User: How can a nanobody grip a mostly helical surface where greasy side chains lie among both acidic and basic ones? The target is a transposase helix-turn-helix domain-containing protein from Cyanophyceae.

Target sequence: MTSPLERIESHPQEAKRLIGIRYEDFISLVMLAEQRHIEKQAEIEKNKIRLIAPGGGRSAEMTVKQGICLCLVYLRQKPTFEILGLLFSVSRNKANKTFNYWVEILP

Starting nanobody: EVQLLESGGGEVQPGGSLRLSCAASGQIVIILAWSWYRQAPGKQREWVSTIRLNGYTKYAESVKGRFTISRDNAKNTLYLQMSSLRAEDTAVYYCATNAIVRIGGPLGQQDYWGQGTLVTVKP

This is the structural model for those sequences.
């Protein structure tokens, strides 16, 4: 099954309909989000006492592009988080946490 | 560029209802937050309500339980459903937004304000 990200990358003209913005704007937004993500992670490392093991769990992380696409699909299509998880091949809970993280990065 | 246009204001009797709309147009990529403010004659502009991108809403204490904010992301439109209106709600209502916009090529994040719509609650 083709994910929403795979769909818009192979058919960029469908981005406005599927995720609510043009593909070129999506790519620009991903670049902005990547910079803000880097800044946020540096701030967390500077200001936090580690109460759990430091992150080495790359197997659980979505790419910035996938995370932003997930957010835009949620905002445009308003699926349940369960359906959103199916579309991006993650659990309902992971879809929920991913949405909340990236919507805060976009603030 | 970006323009915000409020509508739905008018005269209403105490206890009545009105629904305000704010339509956003222009080179908007995504609207991060939308707010309603109001300014009564002779008073400073005050915050009324905010809805964030994730749907979280917050209200000024003076309007809790009477006003409902909502947004339609597909139409780039903000709404304020006002119920149980009182004379004290008489004001010009402004919508304001924080949005990511296209600035000639690169994206930017800016605040925008509408021109206002008058709500009059007859004494």
């Amino acid at each position: 099954m083709t994910s929403p990200l795979e769909r818009i990358e192979s058919h960029p003209q469908e981005a406005k309909r599927l995720i609510g913005i043009r593909y070129e704007d999506f790519i620009s937004l991903v670049m902005l989000a990547e910079q803000r993500h880097i800044e946020k992670q540096a701030e967390i490392e500077k200001n936090k006492i580690r109460l759990i093991a430091p992150g080495g769990g790359r197997s659980a992380e979505m790419t910035v592009k996938q995370g932003i696409c997930l957010c835009l699909v949620y905002l445009r299509q308003k699926p349940t988080f369960e359906i959103l998880g199916l579309l991006f091949s993650v659990s309902r809970n992971k879809a929920n946490k991913t949405f909340n993280y990236w919507v805060e990065i976009l603030p | 560029e970006v323009q915000l246009l409020e509508s739905g204001g008018g005269e209403v009797q105490p206890g009545g209802s009105l629904r305000l709309s704010c339509a956003a147009s222009g080179q908007i990529v995504i609207i991060l937050a939308w707010s309603w403010y109001r300014q009564a004659p002779g008073k400073q502009r005050e915050w009324v309500s905010t809805i964030r991108l994730n749907g979280y809403t917050k209200y000024a204490e003076s309007v809790k339980g009477r006003f409902t904010i909502s947004r339609d992301n597909a139409k780039n439109t903000l709404y304020l459903q006002m119920s149980s209106l009182r004379a004290e709600d008489t004001a010009v209502y402004y919508c304001a937004t924080n949005a990511i916009v296209r600035i000639g090529g690169p994206l930017g994040q800016q605040d925008y304000w509408g021109q206002g719509t008058l709500v009059t609650v007859k004494p």

Advisor: It has to cover nonpolar surface while leaving charged groups water or a suitable partner. All structures and binding effects here are computed predictions, not measurements. Each mutant is compared with the reference, the best design so far. Numbering runs sequentially along each chain and follows no antibody scheme.

User: What happens to affinity when L32R is introduced into the binder?

Advisor: Predicted affinity falls. Binder L32, in CDR1, rests against target L106 and P107, whereas the arginine mutant has no reliably modelled pose. A charge probably suits this nonpolar patch poorly.

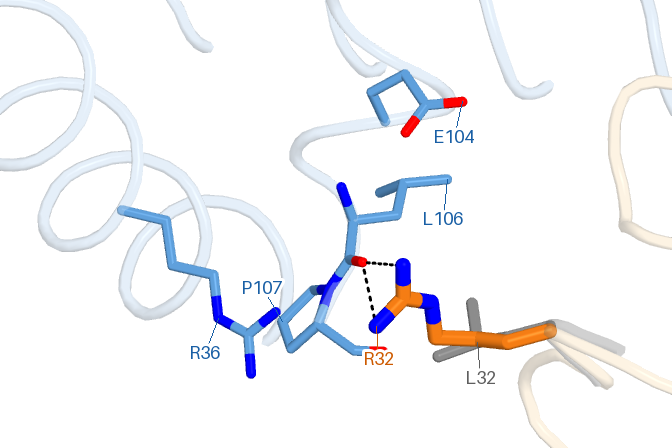
Binder L32R near target R36, E104, L106 and P107, with the old side chain gray, the new one orange and target residues blue. Dashes in these pictures mark polar contacts in a single prediction; the description keeps to bonds found in a majority of the models.

User: Is N98R deleterious to binding?

Advisor: No, it is predicted to be neutral, and the reference stays. Binder N98, in CDR3, only grazes target P107, and arginine finds no lasting partner. Binder R102 gains a hydrogen bond to target S28, without evident benefit.

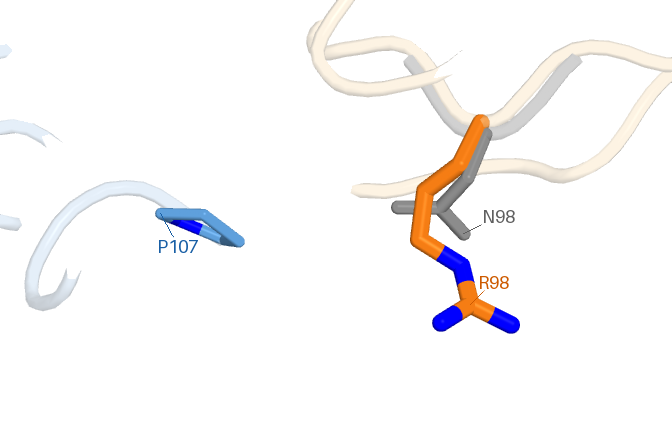
Binder N98R beside target P107.

User: Is the I30M mutant a stronger or weaker binder than the reference?

Advisor: A weaker one, by prediction. Binder I30, in CDR1, lightly brushes target L72 and L75. With methionine the complex cannot be placed with confidence, so it is only an inference that a longer, more flexible chain fits poorly here.

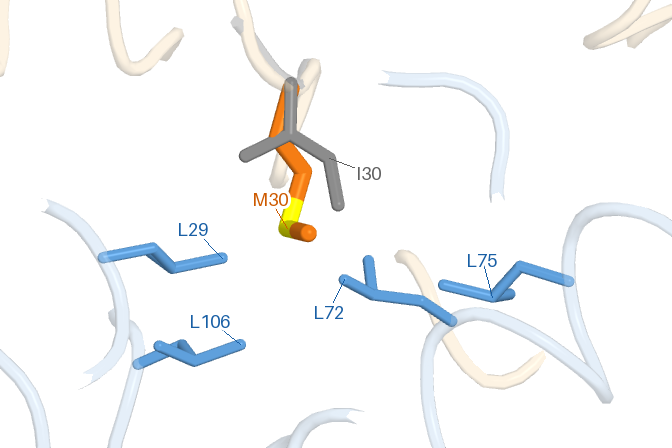
Binder I30M with target L29, L72, L75 and L106.

User: What does binder L32F do to affinity?

Advisor: Computed affinity falls. Leucine's fit against target L106 and P107 gives way to an uncertain pose. Since phenylalanine is also nonpolar, size and shape seem to matter as well as greasiness.

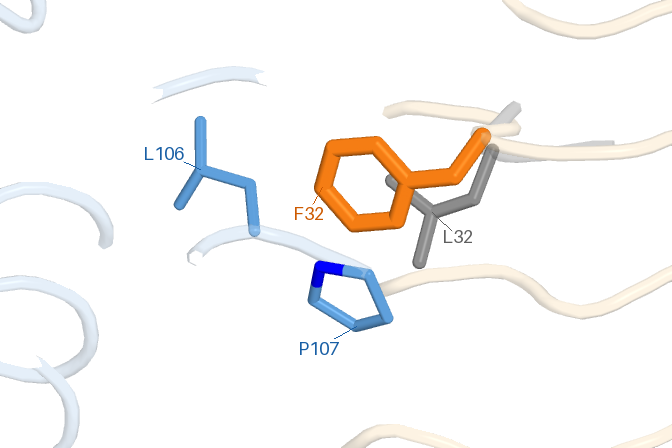
Binder L32F with target L106 and P107.

User: Is I30L+A33E+Q109Y deleterious to binding?

Advisor: No, it is predicted to be highly advantageous, and this mutant becomes the reference. In CDR3, binder Q109 offers just a hydrogen bond to target R36. Tyrosine keeps that bond, packs against target L32 and R36, and hydrogen-bonds to the backbone of target L106. A ring tipped with a hydroxyl plausibly suits such mixed surroundings.

In CDR1, binder L30 brushes target L72 and L106, where isoleucine brushes L72 and L75, and neither A33 nor E33 has a steady partner. Binder R102 gains a hydrogen bond to target S28, while binder L32 loses touch with target L106. Tyrosine makes the most visible difference, but the three mutations arrive together and share the credit.

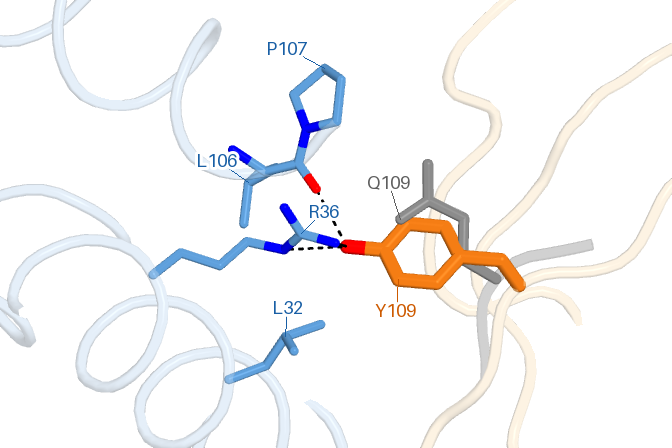
Binder Q109Y with target L32, R36, L106 and P107.

User: Which better describes R102K, stronger or weaker?

Advisor: Far weaker, as modelled. Binder R102, in CDR3, forms a salt bridge with target D25 and a hydrogen bond with S28, despite the target's positive R22 nearby. Lysine also sits near R22 and pairs with target E24 and D25, but loses the S28 bond. Arginine's broad, hydrogen-bonding guanidinium group apparently supplies something that charge alone cannot.

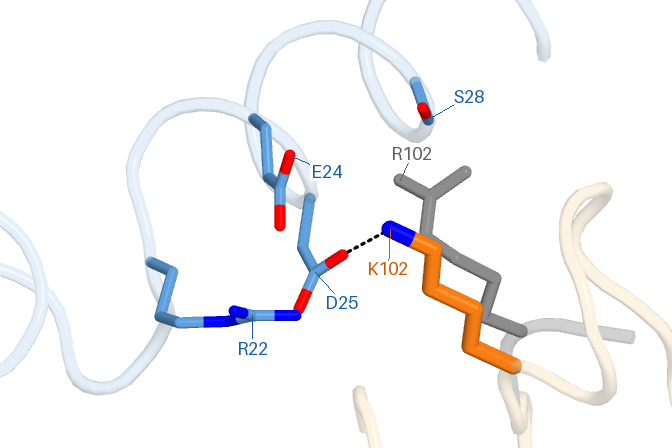
Binder R102K with target R22, E24, D25 and S28.

User: How does affinity respond to Y109M?

Advisor: It is predicted to fall sharply. Methionine lies against target P107, giving up tyrosine's packing with target L32 and R36 and its hydrogen bonds. Binder L32 regains contact with target L106, which seems poor compensation for the ring and hydroxyl.

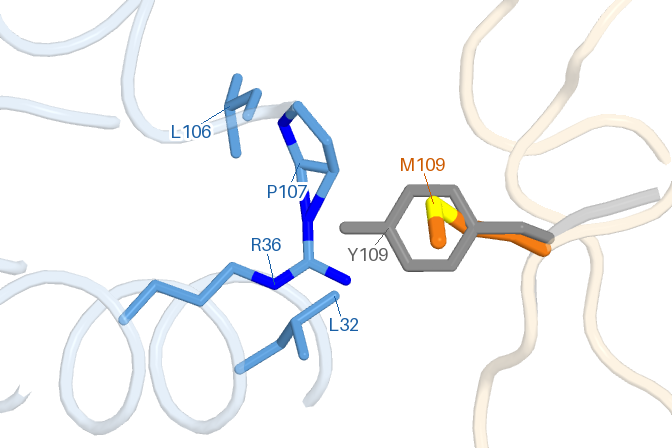
Binder Y109M with target L32, R36, L106 and P107.

User: Is Q27F+R102K+Y109F deleterious?

Advisor: Yes, severely so in the prediction, and no trustworthy pose emerges. Binder Q27, in CDR1, has no stable contact to lose, while Y109F removes the hydroxyl available to target R36 and the L106 backbone. R102K is very costly alone, so the other two mutations cannot be judged here.

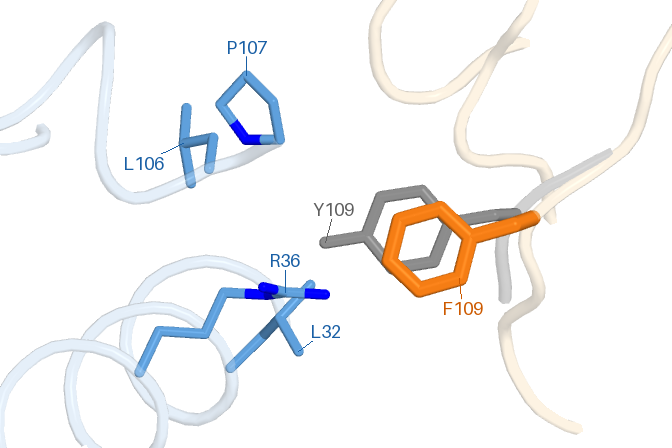
Binder Y109F, with the mutant laid onto the reference pose, near target L32, R36, L106 and P107.

User: On the present reference, does binder L32R bind more strongly or more weakly?

Advisor: Much more weakly, by prediction. Arginine keeps leucine's contact with target P107 and adds a hydrogen bond to its backbone. Binder L30 also gains packing with target L106, and binder Y109 with P107. These contacts do not explain the loss, though partly burying a charge may cost more than they return.

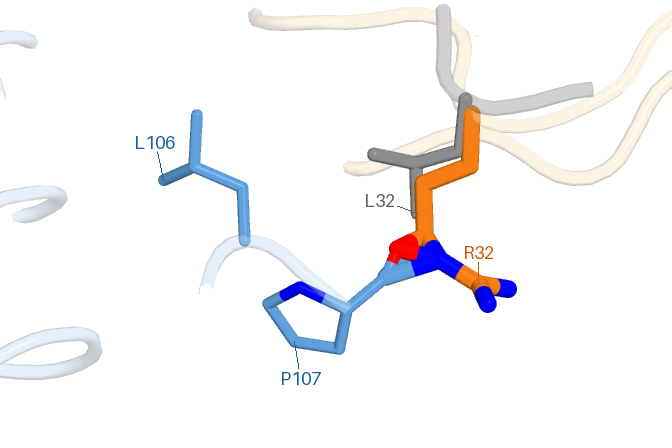
Binder L32R with target L106 and P107.

User: What happens to affinity with L30Y+R102N+Y109F?

Advisor: Predicted affinity drops steeply, and the pose becomes uncertain. Binder position 30 takes a bulky ring where leucine skims target L72 and L106. Asparagine at 102 cannot form a salt bridge with target D25, and position 109 loses its hydroxyl. Any of these could contribute.

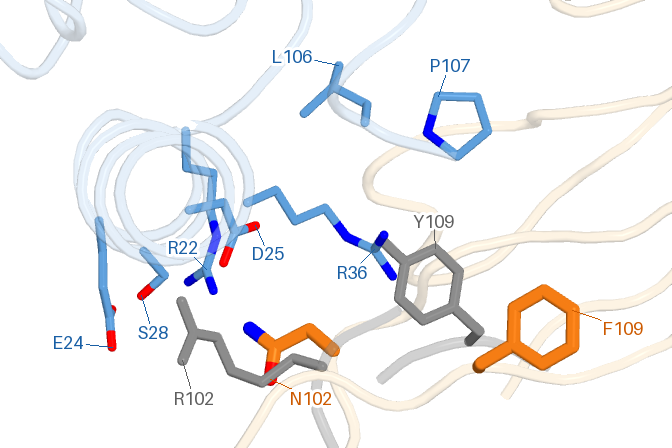
Binder Y109F and R102N, with the mutant laid onto the reference pose, near target residues including D25, S28, R36 and L106.

User: Is L107Y deleterious to binding?

Advisor: Yes, the computed loss is large. Binder L107, in CDR3, nestles against S28 and L29 on a target helix, and the tyrosine mutant has no dependable pose. The larger, rigid side chain may not fit there.

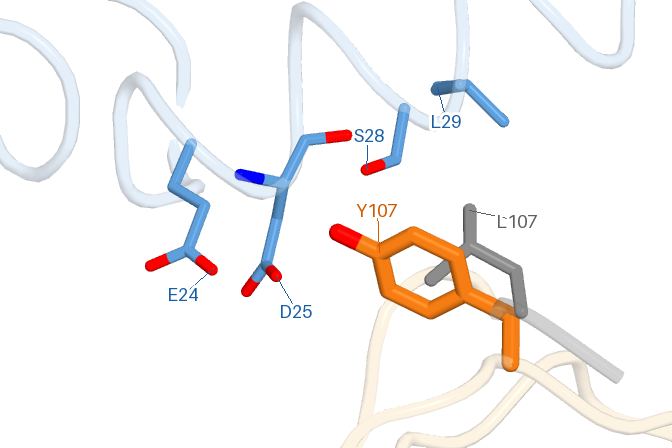
Binder L107Y, with the mutant laid onto the reference pose, near target E24, D25, S28 and L29.

User: Is R102K+L107M+Y109F stronger or weaker than the reference?

Advisor: It is expected to be far weaker. The mutations alter the binder's partners for target D25, S28, L29 and R36 all at once, and the new contacts cannot be assigned reliably. R102K might account for the drop, leaving methionine's own effect unknown.

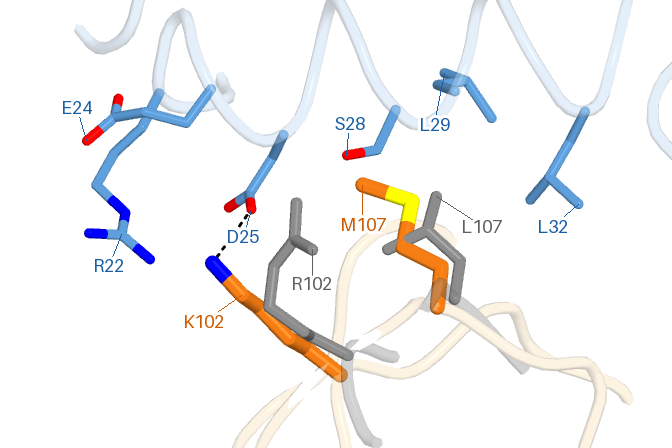
Binder R102K and L107M with target R22, E24, D25, S28, L29 and L32.

User: What does Y109R do to affinity?

Advisor: Modelled affinity falls. Arginine hydrogen-bonds to the backbone of target L106 and P107 and leans on P107, while binder L30 gains packing with L106. However, tyrosine's packing against target L32 and R36 disappears, and the new positive charge sits near R36, which probably repels it.

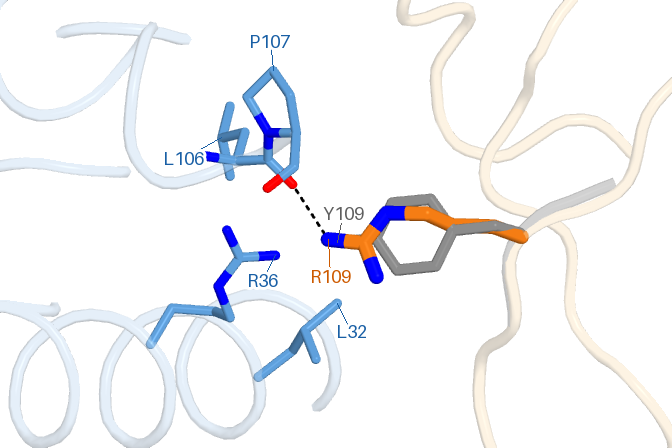
Binder Y109R with target L32, R36, L106 and P107.

User: Is R52G deleterious?

Advisor: Yes, the predicted penalty is large. Binder R52, in CDR2, pairs with target E104 in the starting design but has no steady contact in the reference, and glycine makes none. Yet the pose shifts, and binder Y109 loses its packing with target L32 and its bond to the L106 backbone. Glycine may loosen a loop that helps position the binder.

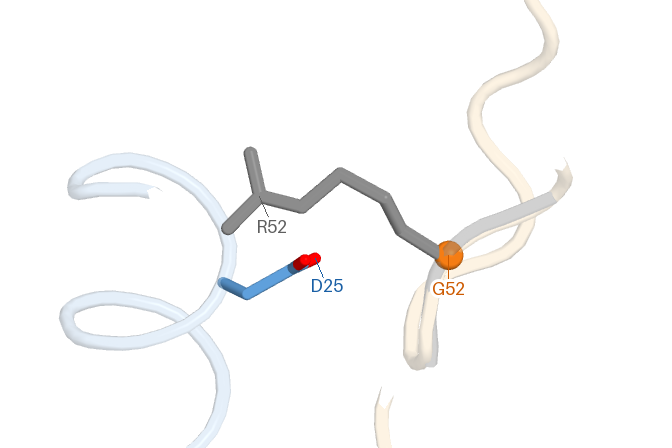
Binder R52G, with the old binder laid onto the new pose, and target D25.

User: On the present reference, does N98R give a stronger or weaker binder?

Advisor: A stronger one, by prediction, and it becomes the reference. Neither side chain holds a contact with the target, though binder Y109 gains packing against target P107. The effect may be indirect, through the shape of CDR3. The same mutation is neutral in the starting design, so its value appears to depend on the surrounding sequence.

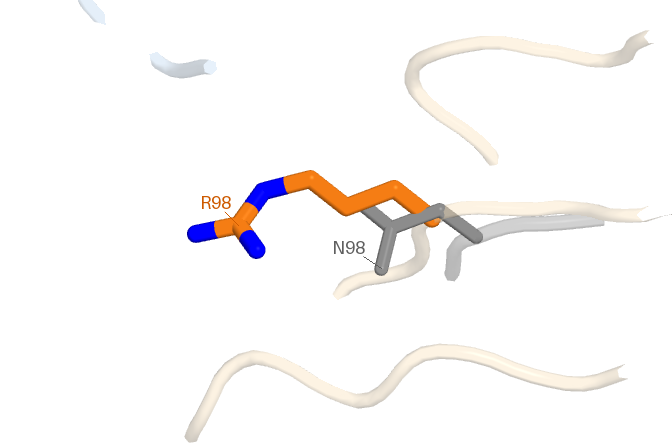
Binder N98R, with no target residue close enough to draw.

User: What happens to affinity with W34S?

Advisor: Predicted affinity rises, making this the reference. Neither tryptophan nor serine at this CDR1 position steadily touches the target. Elsewhere, binder framework residue N73 gains a hydrogen bond to the backbone of target L75, and binder N54 loses contact with target F99. Removing the bulky ring perhaps lets the loops settle differently.

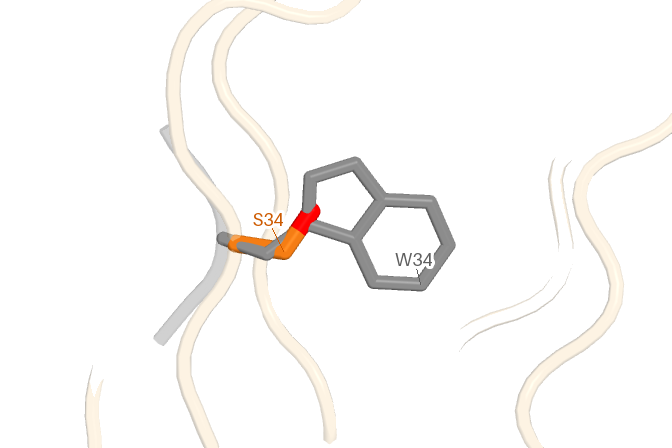
Binder W34S, with no target residue close enough to draw.

User: Is V29I+N54S+Y109F deleterious?

Advisor: No, it is computed to be neutral, so the reference stays. In CDR1, binder I29 meets target D25 and L29 just as valine does, and in CDR2, S54 keeps asparagine's contact with target V103. Binder Y109 in this reference packs against target L32, L106 and P107 and bonds to the L106 backbone, whereas phenylalanine packs against target L32 and R36. The hydroxyl thus seems dispensable here, unless the other mutations offset its loss.

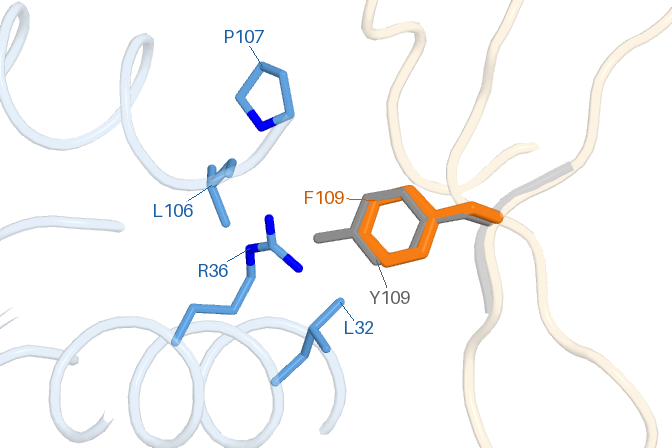
Binder Y109F with target L32, R36, L106 and P107.

User: Which design is best overall?

Advisor: The one carrying I30L+A33E+W34S+N98R+Q109Y. It is predicted to bind far better than the start, with a confidently modelled interface.

Final sequence: EVQLLESGGGEVQPGGSLRLSCAASGQIVLILESSWYRQAPGKQREWVSTIRLNGYTKYAESVKGRFTISRDNAKNTLYLQMSSLRAEDTAVYYCATRAIVRIGGPLGYQDYWGQGTLVTVKP

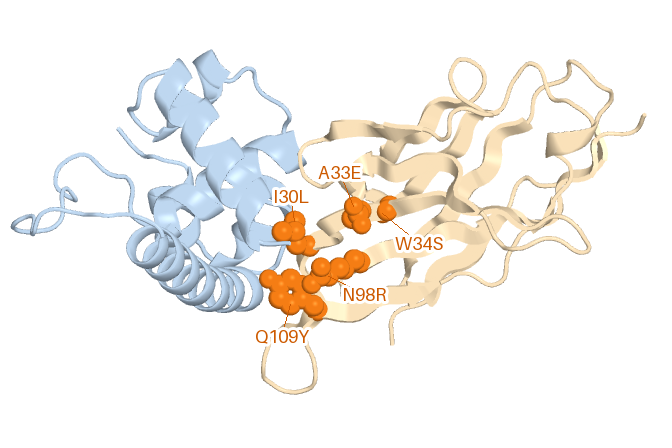
The whole final complex, with the target pale blue, the binder pale orange and side chains that differ from the start as orange spheres.

User: What does this target want from a binder?

Advisor: The predictions favor a CDR3 with an aromatic ring at 109 against target L32, with tyrosine also reaching the target's L106 backbone. They favor arginine at 102 for target D25 and S28, and leucine at 107 for target S28 and L29. In CDR1, leucine at 32 suits target L106 and P107. Aliphatic binder residues extend the modelled interface: V29 on target D25 and L29, L53 on target L75, V103 and P107, and I100 on target L32. Away from direct contact, binder R52, R98 and S34 are preferred in this background.

The predictions argue against arginine or phenylalanine at binder position 32, methionine at 30, glycine at 52, lysine at 102, tyrosine at 107, and methionine or arginine at 109. Overall they favor well-fitted nonpolar side chains and a suitably placed arginine over simply adding polar contacts.